# Tuning a nanobody against a bacterial YaeQ family protein

The target, a bacterial YaeQ family protein: MALTSTIHRFQIQLSDVDRGVYESLDLRVAQHPSESAQRMLARVLAYALRHEEGIDFGRGLSTVEEPALWVKDLRGEVTAWIDVGFPAATRLHRASKTGARVFVYVYAPKGAAPWIAEMAKATIHRKDEIEAWSLPSELLEPLETRLDRNVSWSVTVSDGRLYVQHGDETFEGTPERLAL

The starting binder, a 126-residue nanobody: QVQLVESGGGLVQAGGSLRLSCAVSGRTSSFKTMGWFRQAPGKEREFVATIKWISGTTLYADSVKGRFTISRDTAKNMVFLQMNSLKIEDTALYYCAVTRAQLGGFFADPELFDYWGQGTQVTVSS

Computed backbone of the complex, before any changes:
């Protein structure tokens, strides 16, 4: 069966001024043994940035056919597909064909240019409707350094800028839209 | 205050069926995952089944897969466990549990659940 995941608890006070979303989030997130800390953080930040009723994590790297996150309605239908990293064009094509909204959060900006070039030449269903965003390294790197099994953050989103307070420190950065 | 009340337990012959119910009251709008756990005398509390409140997505312990079905009624704030083809080994005190935490993936660890009922006894006889 799968290798044992490490469980991280994130307690997040979310204040997303741009969307009017104010929530206390208690997340118990499995980090697959082959998953980097930055990938796990990207999933957690995407959860906050796309928070709505019905949002949930996929089973991660042990179940590759599932997205990093998805939103499901009460009938269990997927209404949003949210991936992290550099998903293949065929994966985005299949996700978009389901009719779900499709989002991608990139956490490794050095790899973005080749991925964007691949996406630009690929045939992807409703490609113009896919939202791809780059998460800022100046936010992810200090959060990774302070990562623990139990993390408590205050997360504010205002004018597209993300502020994460960890204890007395605040880290910030703006996710940038990527043209596919 | 959150209350979970299980019902539907009892004595049943091996091969028989029972349906457990769990009524959840109190502040329920923020619950994320509900589940059933069981504990036989002298054993640790073990996972049986969970269901995601909004999506209805389920997870089962290998020992009950194909025989037990978890379901929920979001309008009535109820969770159910249909138990078919019962075995003597299914004898246990069955607990309903809920959590407000979003469990990234499906986790069967009892420590991830915040609220518990008092349990309903299921006894399977030969």
């Amino acid at each position: 069966m799968a290798l044992t995941s490490t469980i991280h608890r994130f307690q997040i006070q979310l204040s997303d001024v741009d969307r009017g979303v104010y929530e206390s989030l208690d997340l118990r997130v499995a980090q697959h043994p082959s998953e980097s800390a930055q990938r796990m953080l990207a999933r957690v930040l995407a959860y906050a940035l796309r928070h709505e009723e019905g949002i949930d994590f996929g089973r991660g790297l042990s179940t590759v056919e599932e997205p990093a996150l998805w939103v499901k309605d009460l009938r269990g239908e997927v209404t949003a597909w949210i991936d992290v990293g550099f998903p293949a064009a065929t994966r985005l094509h299949r996700a978009s064909k389901t009719g779900a909204r499709v989002f991608v959060y990139v956490y490794a900006p050095k790899g973005a240019a080749p991925w964007i070039a691949e996406m630009a030449k690929a045939t992807i269903h409703r490609k113009d409707e896919i939202e791809a965003w780059s998460l800022p390294s100046e936010l992810l790197e200090p959060l990774e350094t302070r990562l623990d099994r139990n993390v408590s953050w205050s997360v504010t989103v205002s004018d597209g800028r993300l502020y994460v307070q960890h204890g007395d420190e605040t880290f910030e950065g703006t996710p940038e839209r990527l043209a596919l | 205050q959150v209350q979970l009340v299980e019902s539907g337990g009892g004595l049943v012959q091996a091969g028989g069926s029972l349906r457990l119910s769990c009524a959840v009251s109190g502040r329920t709008s923020s619950f994320k995952t509900m589940g059933w756990f069981r504990q036989a005398p002298g054993k640790e509390r073990e996972f049986v089944a969970t269901i995601k409140w909004i999506s209805g997505t389920t997870l089962y312990a290998d020992s009950v897969k194909g025989r037990f079905t978890i379901s929920r009624d979001t309008a009535k704030n109820m969770v159910f466990l249909q138990m078919n083809s019962l075995k003597i080994e299914d004898t246990a005190l069955y607990y309903c549990a809920v959590t407000r935490a979003q469990l990234g993936g499906f986790f069967a660890d009892p420590e991830l659940f915040d609220y518990w009922g008092q349990g309903t006894q299921v006894t399977v006889s030969s």

The site spans the target's strand from Asp26 to Ala30, nearby Ile7 and Tyr47, and the stretches around Asp56 and Lys72. The nanobody meets it with its CDR2 and CDR3 loops. Numbering is sequential along each chain and follows no antibody scheme.

Every structure and change in binding here is computed, not measured. Each design mutates the best design so far, initially the starting nanobody, and is compared with it.

## Design 1

What does Lys52Asn + Gln102Gly, spanning CDR2 and CDR3, do?

It is predicted to bind far worse, and no reliable pose emerges. Lys52 originally forms a salt bridge with target Asp56. Gln102 pairs its backbone with target Asp26 and Arg28, packs against Leu27, Tyr47, Asp56 and Phe57, and hydrogen-bonds to Tyr47 and the Ile55 backbone. Removing either that charge or that side chain could be costly.

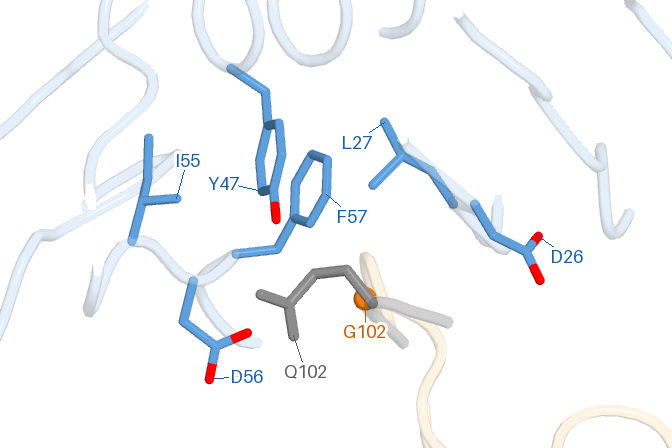
Gln102Gly near target Leu27, Tyr47 and Phe57, with the old side chain gray, the new orange and target residues blue. Each close-up shows one of several predicted models, with close polar atoms joined by dashes; the discussion ignores those that don't recur across predictions.

## Design 2

How does Ile54Pro + Asp114Ser, in CDR2 and CDR3, fare?

The calculation strongly disfavors it and leaves its placement uncertain. Ile54 normally rests against target Gly54 and Leu74, while Asp114 only grazes target Arg28. Proline may distort CDR2, and serine gives up a charge complementary to arginine.

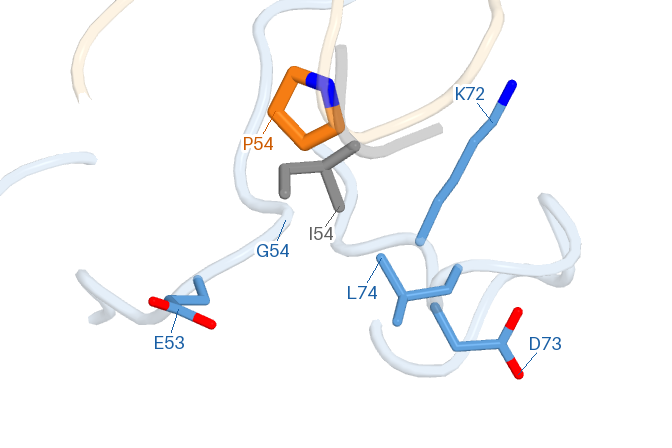
Ile54Pro beside target Gly54 and Leu74.

## Design 3

What follows from Gln102Arg + Leu112Phe, both in CDR3?

Predicted binding is much weaker, with no dependable structure. Long, charged arginine may not fit glutamine's niche by target Leu27, Tyr47 and Phe57. Leu112, which lies against target Arg28, changes too, so this pair alone cannot assign blame.

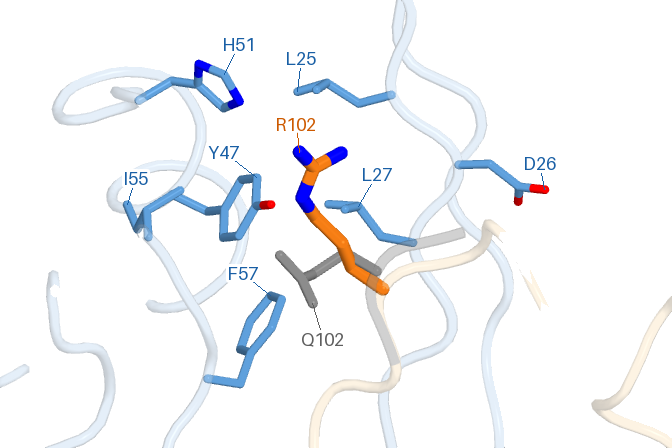
Gln102Arg among target Leu27, Tyr47 and Phe57.

## Design 4

How does CDR3 respond to Ala101Arg + Gly105Leu?

The pair is expected to hurt badly and yields no trustworthy pose. Ala101 packs against target Asp26 and Arg28, and Gly105 skims target residues 57 to 59. Either larger side chain could crowd the interface.

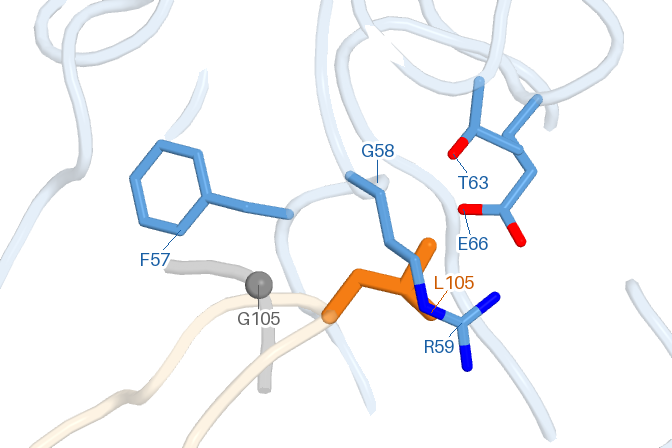
Gly105Leu, laid onto the earlier design's pose, near target Phe57, Gly58 and Arg59.

## Design 5

What about Ile54Thr + Asp114Leu, in CDR2 and CDR3?

It is predicted to bind far worse, without a settled pose. Threonine offers target Leu74 less hydrophobic surface, and leucine removes the charge near target Arg28. Design 2 changes the same two positions, so their effects remain entangled.

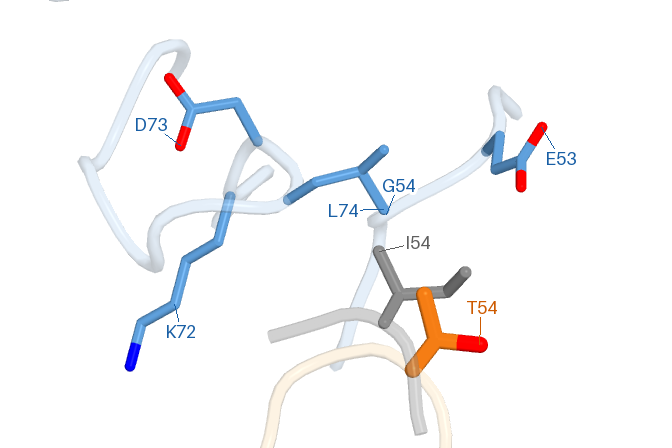
Ile54Thr next to target Gly54 and Leu74.

## Design 6

What does Ser55Tyr + Thr57Ser do in CDR2?

Predicted binding is about the same, and the starting nanobody stays. Tyr55 trades serine's contact with target Lys72 for packing on Gly54, Asp73 and Leu74, while Ser57 loses threonine's hydrogen bond to Lys72. Binder Leu112 gains target Ile7, but binder Lys52, Ile54 and Gln102 each lose a contact. Gains and losses seem to cancel.

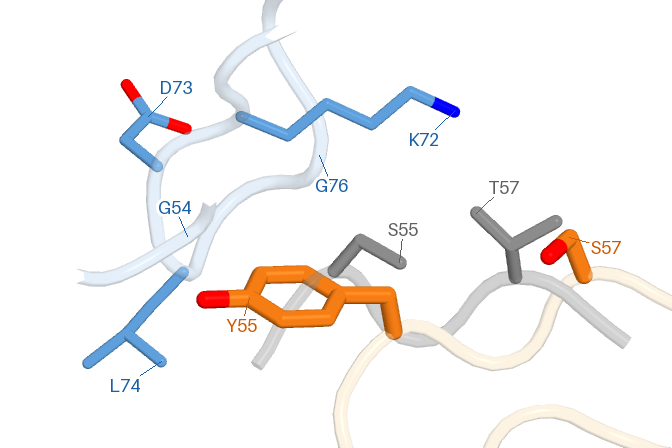
Ser55Tyr + Thr57Ser near target Lys72, Asp73 and Leu74.

## Design 7

How does Ala101Tyr + Gly104Ser, within CDR3, compare?

It is heavily disfavored by the calculation, which finds no convincing pose. Gly104 normally makes a backbone hydrogen bond with target Arg28. A bulky ring at 101 or a hydroxyl at 104 might disturb this close approach to the strand.

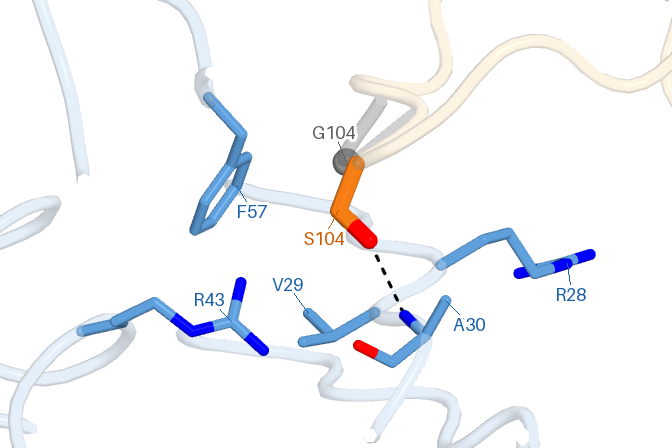
Gly104Ser by target Arg28, Val29 and Phe57.

## Design 8

What happens with Lys52Arg in CDR2 + Leu103Ser in CDR3?

Predicted binding is far weaker, and the pose is unresolved. Arginine keeps the charge that pairs with target Asp56 but changes its shape. Serine lacks the reach with which Leu103 covers target Arg28. Either could be responsible.

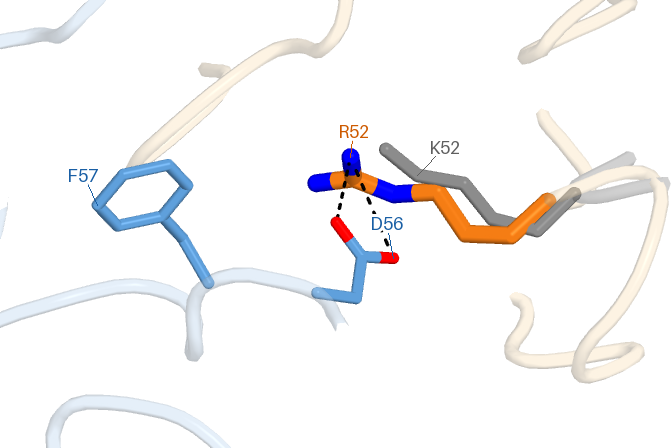
Lys52Arg near target Asp56 and Phe57.

## Design 9

Where does Gly104Ala + Leu112Phe take CDR3?

It is predicted to bind better and becomes the best design so far. Ala104 keeps the backbone bond to target Arg28, adds one to Ala30, and packs against Val29 and Phe57, suggesting its methyl fills a small hydrophobic gap. Phe112 reaches target Ile7 as well as Arg28. Binder Phe107 also gains Arg28, though Thr57 loses its bond to target Lys72.

Credit cannot be divided, but Phe112's success here points to Arg102 as the likely problem in design 3.

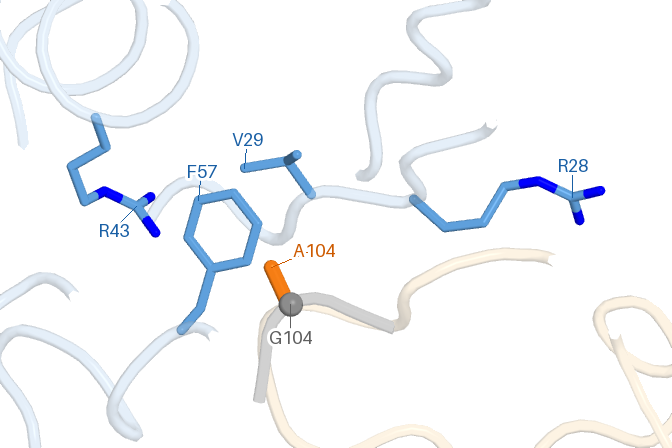
Gly104Ala beside target Arg28, Val29 and Phe57.

## Design 10

What comes of Thr57Asn in CDR2 + Phe106Pro in CDR3?

The calculation strongly favors it, and both mutations are carried forward. Thr57 by now only brushes target Lys72, whereas Asn57 packs against it and hydrogen-bonds to both Lys72 and Asp56. An amide, being both donor and acceptor, suits these opposite charges. Binder Ser55 also gains a bond to Asp56.

Phe106 no longer holds a lasting contact, and Pro106 just grazes target Arg59 and Ser62, though it may help by stiffening the loop.

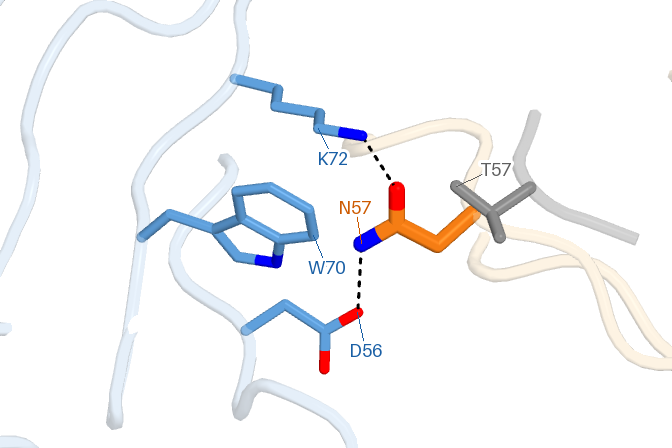
Thr57Asn with target Asp56, Trp70 and Lys72.

## Design 11

How does Thr58Val + Gly105Asp, in CDR2 and CDR3, perform?

It is expected to hurt considerably. Val58 loses the backbone hydrogen bond linking Thr58 to target Arg59. Gly105 lies lightly against target Ala30, while Asp105 merely brushes Arg59, forming no salt bridge. Binder Ala104 loses its bond to Ala30, suggesting a shifted loop.

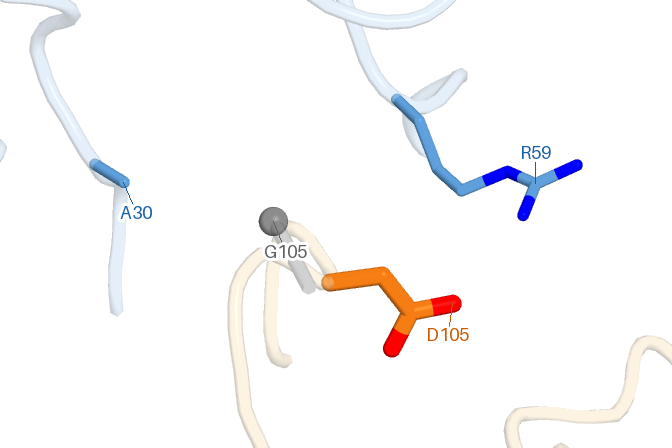
Gly105Asp near target Ala30 and Arg59.

## Design 12

What is the effect of Leu103Ile + Phe107Leu in CDR3?

Predicted binding is weaker. Leu103 packs on target Arg28, but Ile103 only skims Arg28 and Asp56. Phe107 covers target Ile7, Arg28 and Ala30, while Leu107 holds no lasting contact. Both replacements are hydrophobic, so shape and reach probably matter.

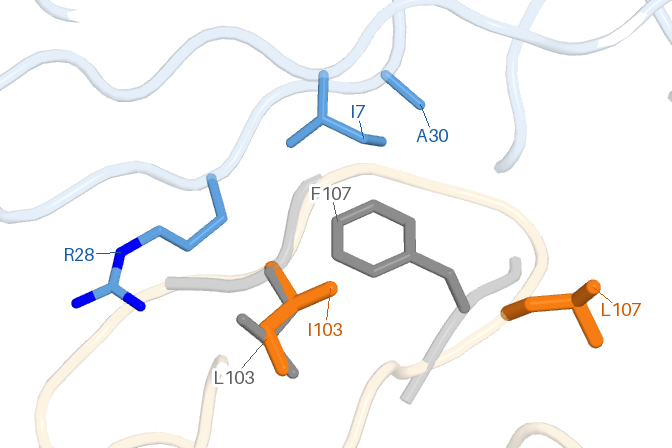
Leu103Ile + Phe107Leu around target Ile7, Arg28 and Ala30.

## Design 13

And Leu103Gly + Phe112Ile, also in CDR3?

This design is predicted to bind much worse and cannot be placed reliably. Both original side chains lean on target Arg28. Deleting one and shrinking the other plausibly leaves that arginine poorly covered.

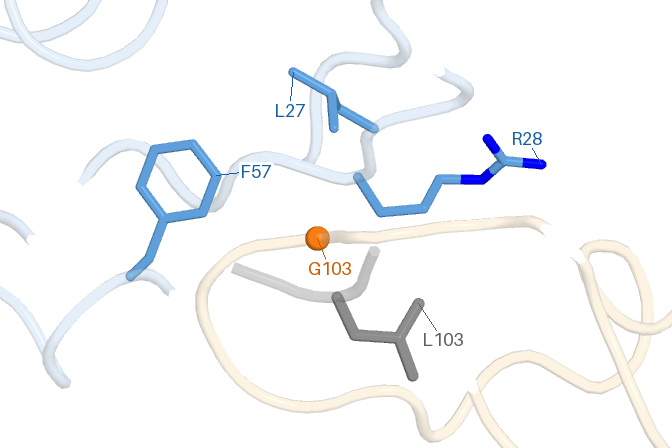
Leu103Gly by target Leu27, Arg28 and Phe57.

## Design 14

What does Asn57His + Leu103His do across CDR2 and CDR3?

The calculation disfavors it sharply. His57 packs against and hydrogen-bonds to target Arg59, abandoning Asp56 and Lys72, and binder Ser55 loses its bond to Asp56. His103 makes only glancing contact with target Arg28, Asp56 and Phe57. The rings seem to replace neither the amide's bonding nor leucine's packing.

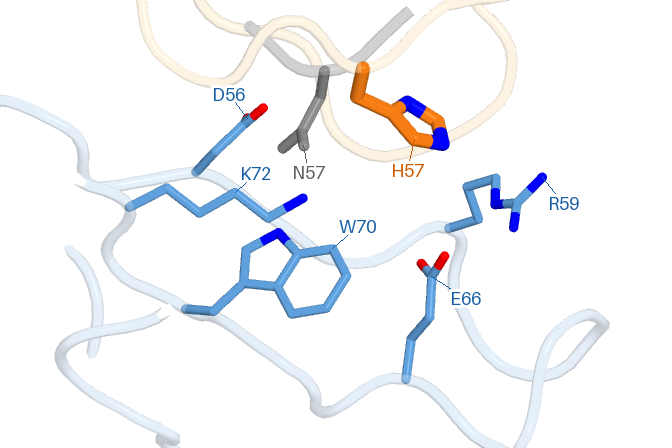
Asn57His near target Asp56, Arg59 and Lys72.

## Design 15

How does Lys32Leu in CDR1 + Phe112Trp in CDR3 fare?

It is expected to help, and becomes the best design so far. Phe112 at this stage packs only on target Arg28, while the broader Trp112 spans Arg28 and Ile7. Lys32 has no lasting contact, and Leu32 just grazes target Tyr47. Binder Gln102 gains packing on target Asp56, although Phe107 loses Arg28 and Ala30. Tryptophan is the more visible contributor, but is not tested alone.

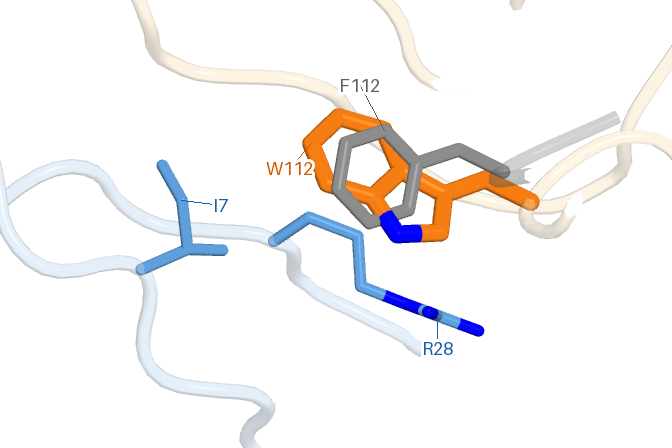
Phe112Trp against target Ile7 and Arg28.

## Design 16

What results from Asn57Ile in CDR2 + Gly105Ser in CDR3?

Predicted binding is much weaker. Ile57 packs on target Trp70 and Lys72, but its side chain cannot make asparagine's hydrogen bonds, and binder Ser55 loses its bond to target Asp56. Ser105 adds only faint contact with target Ile7 and Arg28 to glycine's brush with Ala30. Packing appears a poor substitute for the polar network.

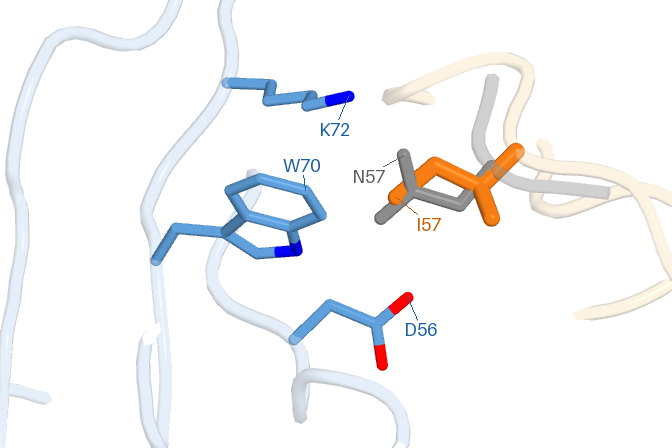
Asn57Ile among target Asp56, Trp70 and Lys72.

## What this target wants

The best overall is design 15, carrying Lys32Leu + Thr57Asn + Gly104Ala + Phe106Pro + Leu112Trp. It is predicted to bind far better than the start, with a confidently modelled interface.

Its sequence: QVQLVESGGGLVQAGGSLRLSCAVSGRTSSFLTMGWFRQAPGKEREFVATIKWISGNTLYADSVKGRFTISRDTAKNMVFLQMNSLKIEDTALYYCAVTRAQLAGPFADPEWFDYWGQGTQVTVSS

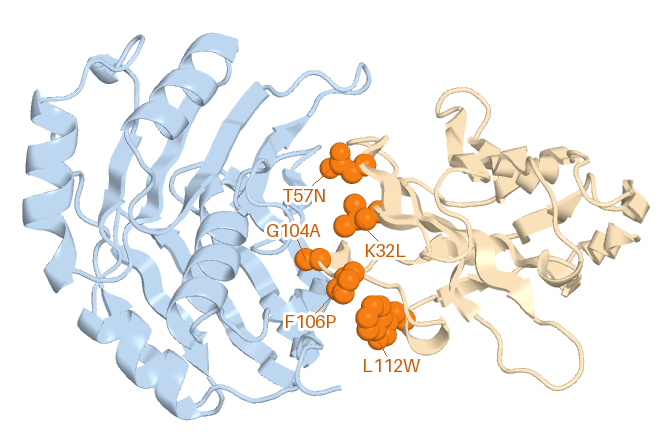
The final complex, with the target pale blue, the binder pale orange and side chains that differ from the start as orange spheres.

The predictions favor a CDR3 that pairs its backbone with the target's Asp26 to Ala30 strand. Binder Gln102 anchors it with an amide reaching target Tyr47, flanked by small Ala101 and Ala104. Binder Leu103 and aromatic Phe107 and Trp112 cover the patch formed by target Arg28 and Ile7.

In CDR2, they favor polar partners for target Asp56 and Lys72: a positive Lys52, a hydroxyl at Ser55 and an amide at Asn57. Hydrophobic Ile54 sits against target Leu74.

They disfavor designs that replace binder Lys52, Ile54, Gln102 or Leu103, enlarge Ala101 or Gly105, shrink the aromatics at 107 or 112, or swap Asn57 for histidine or isoleucine. Because mutations come in pairs, each single-position preference remains an inference.